Biochemist: The target is a HEPN domain-containing protein, with this sequence: MTTDEKKKDLALYRLQQAKETLDEAEFLLKGKKSPRAVINRAYYAMFYALLALLIFEPYSSSKHSGVLSYFNQKFIKNGLLPKRLGESINTAFELRQRGDYREYVEITYEQVEPFIKKTQEFIEEVRNYLQGQLLI

The starting minibinder is: MSEFVKELLDTILDYIEDLLPPEDLFKSLDKLIKEAEKNAKPSDKKVIAEVKAIVAKYKAKSPDVGKEGLMAFYFKLYYALFDVFDALQ

Co-folded model of the target and the binder:
């Protein structure tokens, strides 16, 4: 298996992982489970799609902040992907942080419900970008 | 003015990458603003004033931001300035 074939397989794996994680978020939402659990799954679904995108980039980081900074610098600031994707994953990250600090603010279903569609759009835009670049 | 705002965005992204503390960020942003003011044309003053207001707002909030809220704080500042950058395109 060539290096290019290995990268393609890994990118497809990450996109599938993103899809499965989104399915989990949707299941939790429909099952009336914790809004914190829903937004956590939505965030990670977007993050896995972002990892698929970065497989083809000359960049790696073990930190979420590094991955998100590179995404904004290369793709959002340069207009390669829509600004709304950056806003979606950043807002999901913020809501996820609030859920981790339960003593002051609860997260509501109204706040997290839109992220099912936003995450679906995120994954689709990343997939469409990679297909358009002939990387997958 | 596009290059000035782009340089602000790049600086913030450097701080996001490693979650560096905000004190030095605002020193760097203030320095960039001062350079832009030094070279400003009358037509630039409105953009510079808008940037200054945004940076001052977030600078005032920065002492209250804990480590776990820092990335979200930086992205709020980033996208506030990104809106200025978009308007210049």
């Amino acid at each position: 298996m060539t290096t290019d074939e290995k990268k393609k397989d890994l990118a497809l794996y990450r996109l599938q992982q993103a899809k499965e994680t989104l399915d989990e978020a949707e299941f939790l939402l429909k099952g009336k489970k914790s809004p914190r659990a829903v937004i956590n799954r939505a965030y990670y679904a977007m993050f896995y799609a972002l990892l698929a995108l970065l497989i083809f980039e000359p960049y790696s980081s073990s930190k979420h902040s590094g991955v998100l900074s590179y995404f904004n610098q290369k793709f959002i600031k340069n207009g390669l992907l829509p600004k709304r994707l950056g806003e979606s994953i950043n807002t999901a990250f913020e809501l996820r942080q609030r859920g981790d600090y339960r003593e002051y603010v609860e997260i509501t279903y109204e706040q997290v419900e839109p992220f099912i569609k936003k995450t679906q759009e995120f994954i689709e835009e990343v997939r469409n970008y990679l297909q358009g670049q002939l990387l997958i | 003015m596009s290059e000035f705002v782009k340089e602000l965005l790049d600086t913030i992204l450097d701080y996001i990458e490693d979650l560096l503390p905000p004190e030095d960020l605002f020193k760097s942003l203030d320095k960039l603003i001062k350079e832009a003011e030094k070279n400003a044309k009358p037509s630039d003053k409105k953009v510079i004033a808008e940037v200054k207001a945004i940076v001052a707002k977030y600078k005032a909030k920065s002492p209250d931001v804990g480590k776990e809220g820092l990335m979200a704080f930086y992205f709020k500042l980033y996208y506030a300035l990104f809106d200025v950058f978009d308007a210049l395109q």

Structural biologist: Every structure and every change in binding we discuss is a computed prediction, with no measurement behind it.

Biochemist: What happens with Y79W, in the binder's fourth helix?

Structural biologist: Y79 hydrogen-bonds to the target's N72 and rests against its I76, K83, G86 and E87. The mutation is predicted to weaken binding greatly, so the starting design remains our baseline, the best design so far. The mutant has no reliable placement on the target. A larger ring without the hydroxyl may fit poorly in these particular surroundings, but the contacts do not establish a cause.

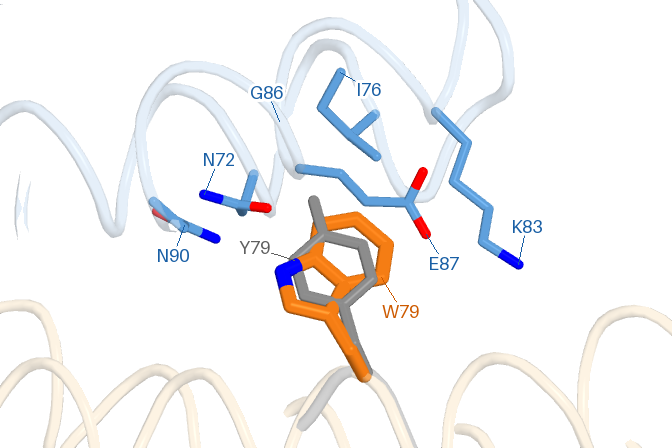
Y79W overlaid on the baseline pose near target N72, I76 and K83, with the old side chain gray, the new one orange and target residues blue. Only one of the repeated predictions is pictured each time, with dashes for its possible hydrogen bonds; some don't hold up in repeat predictions, and the text doesn't count them.

Biochemist: And E17L, in the first helix?

Structural biologist: E17 hydrogen-bonds to target Y59 and has a backbone hydrogen bond with target S65. Leucine brings a large predicted loss and is dropped. No convincing complex emerges, possibly because a hydrocarbon side chain cannot accept a hydrogen bond from Y59.

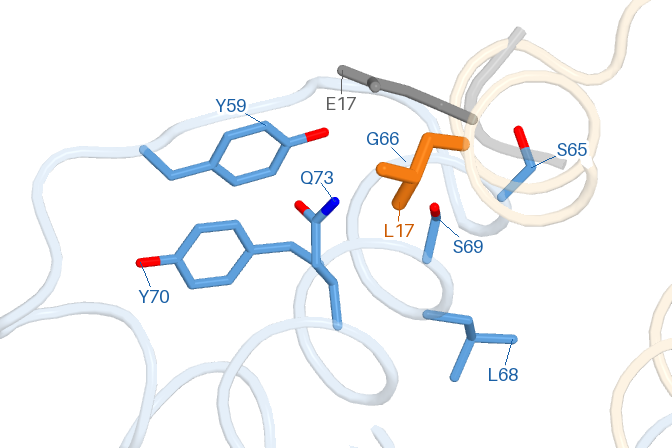
E17L superimposed on the baseline pose, beside target Y59, S65 and S69.

Biochemist: What about Y78W, in the fourth helix?

Structural biologist: Y78 lies against target N72. Tryptophan is expected to help, and this mutant becomes the baseline. The new ring keeps that contact and reaches target I76 and K77, although binder D86 loses its salt bridge to target K83. The broader ring probably covers more nonpolar surface, including the carbon stem of K77.

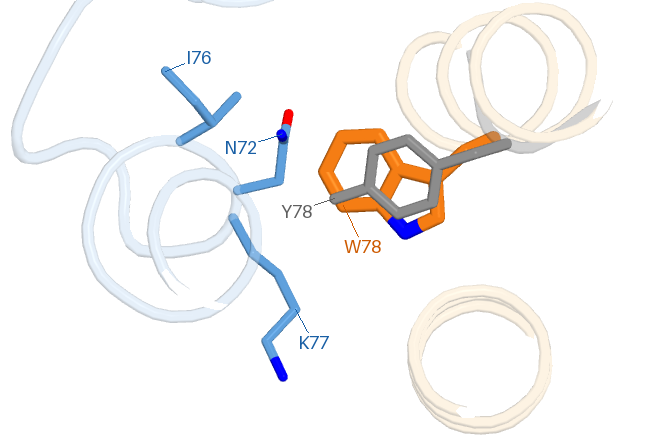
Y78W with target N72, I76 and K77.

Biochemist: Suppose we now combine L13S, in the first helix, with Y79W.

Structural biologist: L13 touches target N72 and Q73 and has a backbone hydrogen bond with S69, while binder Y79 still hydrogen-bonds to N72. The pair is predicted to strengthen binding, and both mutations are kept. S13 hydrogen-bonds to target S69 and stays against Q73. W79 gives up target N72 but adds N90 to its other neighbors. Elsewhere, binder D10 gains a hydrogen bond to target Q73, while binder A72 and F75 lose some packing.

Since Y79W alone is predicted to damage the starting design, its effect seems to depend on context. The small serine might let the helices settle differently, but W78 is also present now, so neither mutation can take the credit alone.

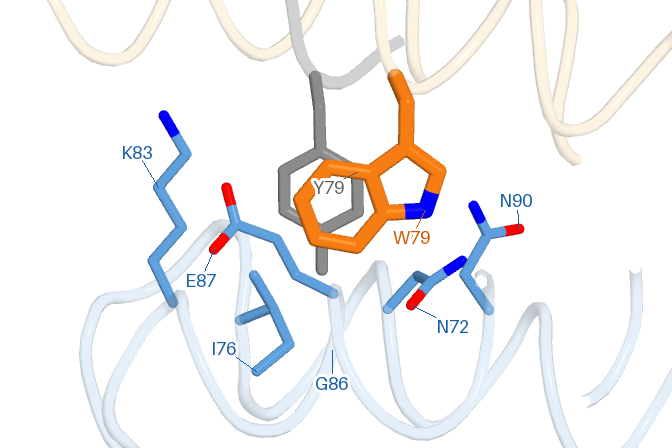
Y79W among target N72, I76, K83, G86, E87 and N90.

Biochemist: How does F82Y fare, further along the fourth helix?

Structural biologist: F82 nestles against target I76, K77 and K83. Tyrosine is expected to hurt badly, so phenylalanine stays. The mutant cannot be placed with confidence. Its added hydroxyl may be crowded, or lack a polar partner, between the isoleucine and the lysine stems.

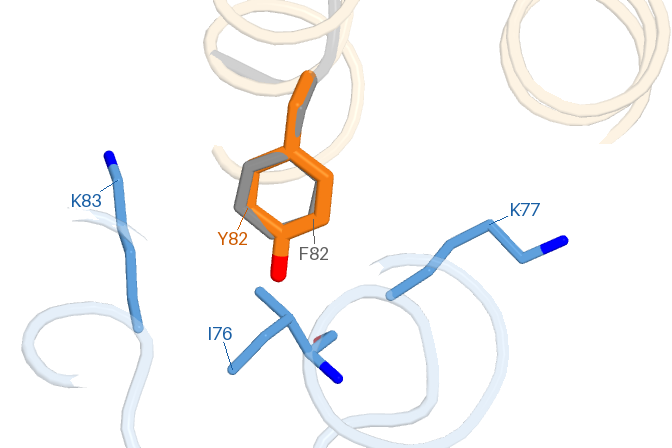
F82Y overlaid on the baseline pose, with target I76, K77 and K83.

Biochemist: Back in the first helix, what does E17A do?

Structural biologist: In this baseline, E17 both leans on target Y59 and hydrogen-bonds to it. Alanine is predicted to be very damaging and is not kept. There is no dependable bound structure, but a methyl group would presumably forfeit both the reach and the polar contact.

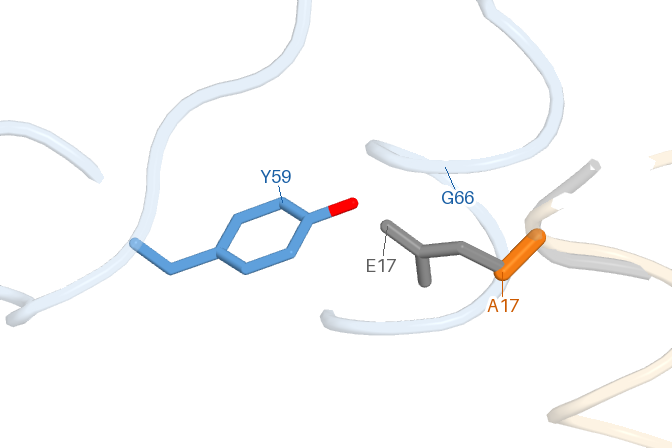
E17A laid over the baseline pose, near target Y59 and G66.

Biochemist: And L19F, in the loop after that helix?

Structural biologist: L19 sits against target S65. Phenylalanine is predicted to weaken binding sharply, leaving the baseline as it is. How this mutant would dock is unclear. A rigid aromatic ring may be too bulky for the space beside that serine.

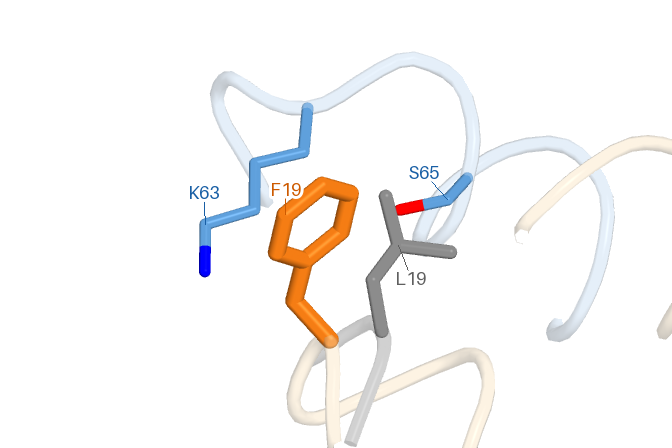
L19F superimposed on the baseline pose, beside target K63 and S65.

Biochemist: What if E17H comes together with M71Y?

Structural biologist: E17 has its hydrogen bond to target Y59, and M71, in the fourth helix, fits against target H64, S65, L68 and F93. The pair gives a large predicted loss, and neither is retained. No trustworthy arrangement emerges. Histidine may miss glutamate's bonding geometry, or tyrosine may not fit where flexible methionine does; their effects cannot be separated.

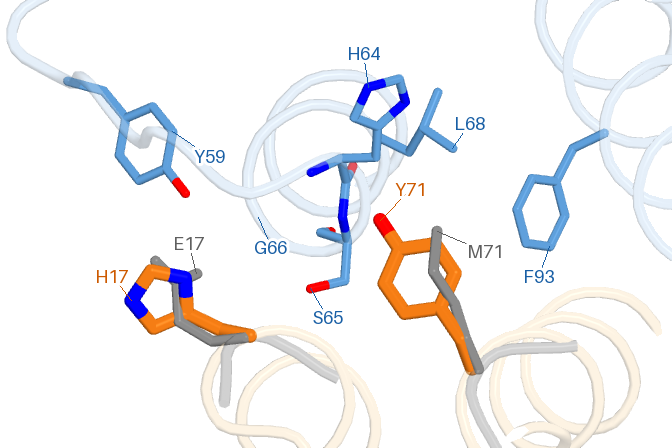
E17H and M71Y overlaid on the baseline pose, with target Y59, H64, S65, L68 and F93.

Biochemist: How about E17D on its own?

Structural biologist: Again, the original glutamate reaches target Y59. Aspartate is expected to hurt severely, so E17 stays. This mutant also lacks a well-defined complex. Aspartate keeps the charge but is a carbon shorter, which suggests that the position needs reach as well as a carboxylate.

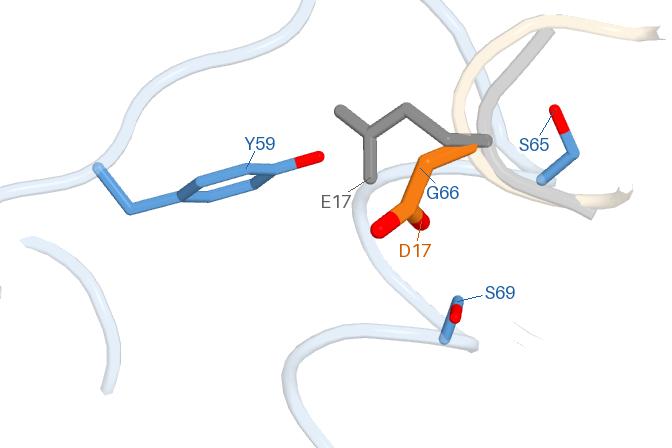
D17 from E17D on the baseline pose, near target Y59, S65, G66 and S69.

Biochemist: What comes of pairing D10E with W78H?

Structural biologist: D10, in the first helix, forms a salt bridge with target K77 and a hydrogen bond with Q73. Binder W78 now lies along target N72, Q73 and K77, also hydrogen-bonding to Q73. Together the mutations are predicted to be highly damaging, and both are discarded. The docking becomes uncertain. A longer acid could misalign the polar contacts, and a smaller ring could cover less surface, but either or both may be responsible.

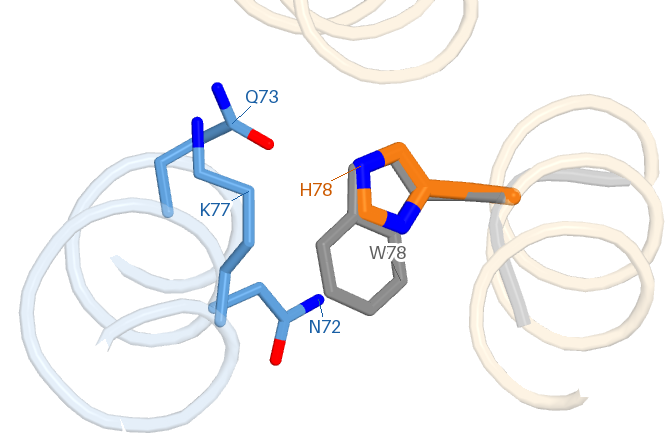
W78H laid over the baseline pose, with target N72, Q73 and K77.

Biochemist: And S13T with W79Q?

Structural biologist: S13 hydrogen-bonds to target S69, while W79 spreads across target I76, K83, G86, E87 and N90. The predicted loss is large, so the baseline holds. With no credible complex to inspect, I can only suggest that threonine's extra methyl crowds its site, or that glutamine cannot replace a broad aromatic face.

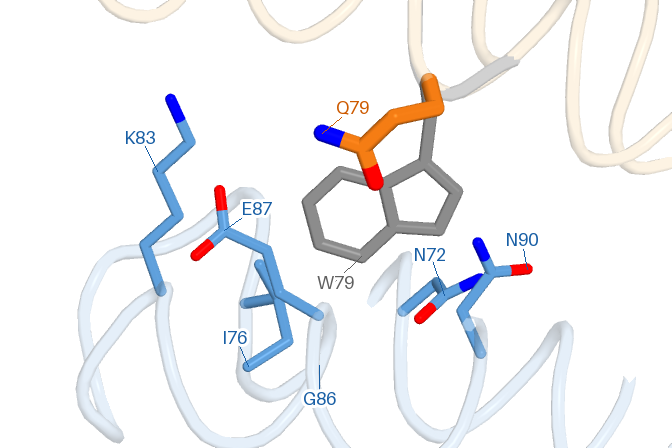
W79Q superimposed on the baseline pose, among target I76, K83, G86, E87 and N90.

Biochemist: What about F75L and K76R, neighbors in the fourth helix?

Structural biologist: F75 contacts target L68 and S69, and K76 touches target E94. This pair is predicted to be advantageous and joins the baseline. L75 meets target F93 instead, R76 stays against E94, and binder S13 gains a backbone hydrogen bond with target S69. The smaller leucine may allow closer seating, and arginine suits an acidic neighbor, though neither is examined alone.

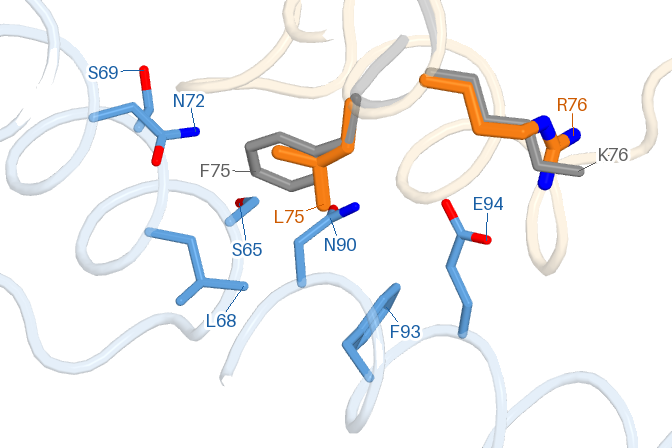
F75L and K76R with target L68, S69, F93 and E94.

Biochemist: Returning to the loop, what does L19Q do?

Structural biologist: L19 still rests on target S65. Glutamine is predicted to be tolerated, with no clear gain, so leucine is retained. Q19 hydrogen-bonds to S65 and some fourth-helix packing is added, but binder S13 and I16 lose backbone hydrogen bonds with the target. Those changes may roughly cancel.

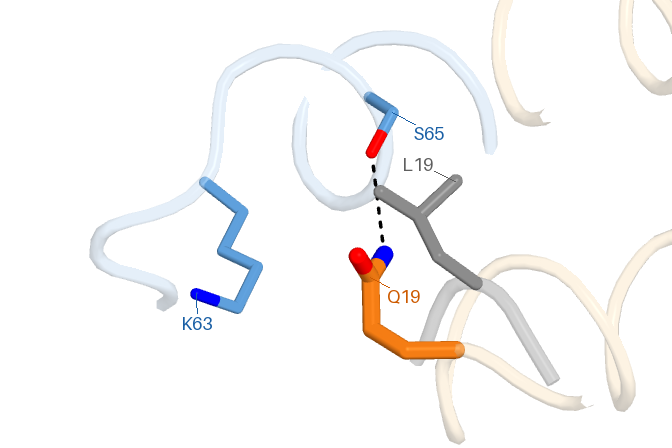
L19Q beside target K63 and S65.

Biochemist: And F85Y, near the end of the fourth helix?

Structural biologist: F85 leans on target K77. Predicted binding is essentially unchanged, and the mutation is not carried forward. Tyrosine keeps the same contact, although binder K6 loses touch with K77. The ring probably does the work here, with room for a hydroxyl that binder position 82 seems to lack.

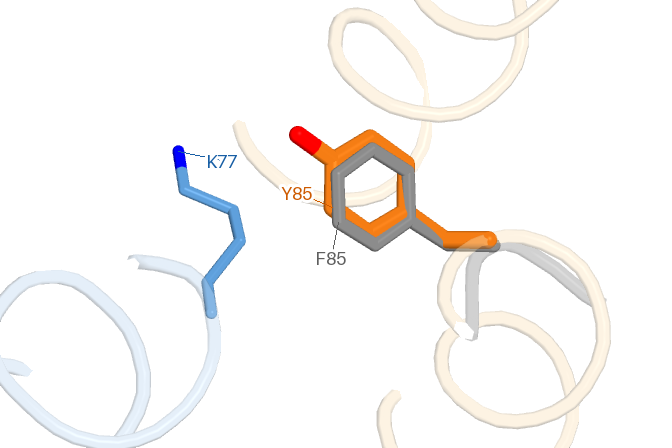
F85Y next to target K77.

Biochemist: How does G66E with D86W turn out?

Structural biologist: The binder's G66 is in a loop and makes no consistent contact with the target. D86, in the fourth helix, again has a salt bridge to target K83 in this baseline. The pair is predicted to weaken binding greatly and is set aside. No clear binding mode remains. Losing the charge pair could matter, but so could replacing a glycine that gives the loop its flexibility.

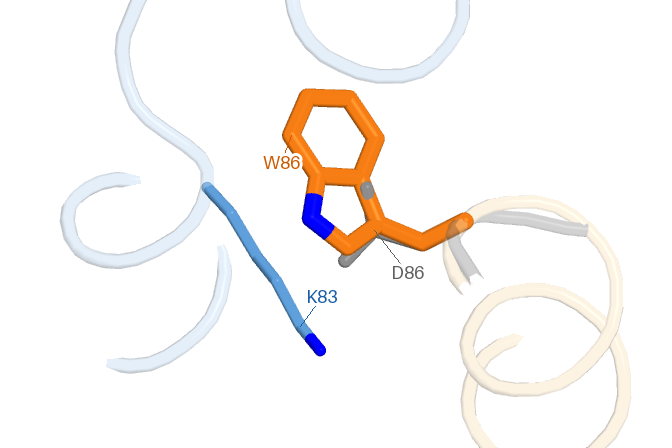
D86W overlaid on the baseline pose, beside target K83.

Biochemist: What does K6D do, in the first helix?

Structural biologist: Binder K6 lies against target K77, putting like charges close together. Aspartate brings a predicted gain and is adopted. D6 forms a salt bridge with K77, so the likely explanation is that attraction replaces repulsion.

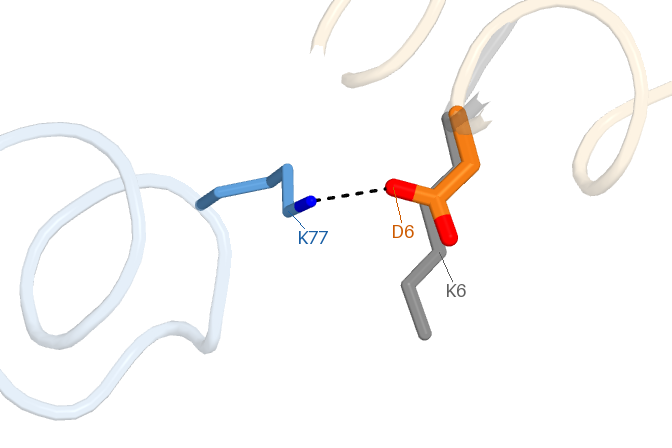
K6D next to target K77.

Biochemist: Which design comes out best overall?

Structural biologist: The one carrying K6D, L13S, F75L, K76R, Y78W and Y79W. It is predicted to bind far better than the starting design, with a confidently modelled interface. Its sequence is: MSEFVDELLDTISDYIEDLLPPEDLFKSLDKLIKEAEKNAKPSDKKVIAEVKAIVAKYKAKSPDVGKEGLMAFYLRLWWALFDVFDALQ

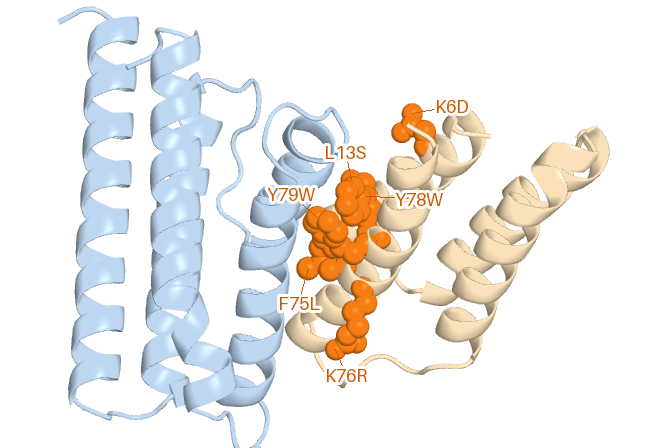
The whole final complex, with the target pale blue, the binder pale orange and side chains that differ from the start as orange spheres.

Biochemist: So what does this target want from a binder?

Structural biologist: The predictions favor a nonpolar face bordered by complementary charges. On the binder's fourth helix, aromatic W78, W79 and F82 cover the region around target I76, K77 and K83, although tryptophan at 79 is favored only alongside other changes. Flexible, nonpolar M71 and L75 meet target F93. Around them, binder D6 and D10 pair with target K77, binder D83 and D86 with target K83, and binder R76 with target E94. On the first helix, the favored design has a small polar serine at 13 for target S69 and glutamate at 17 for target Y59.

The predictions argue against a positive charge at binder position 6, a shorter or nonpolar replacement for E17, phenylalanine at 19 and tyrosine at 82. Shrinking W78 or W79, enlarging M71 and removing the acid at 86 also look risky, though that evidence comes only from paired mutations.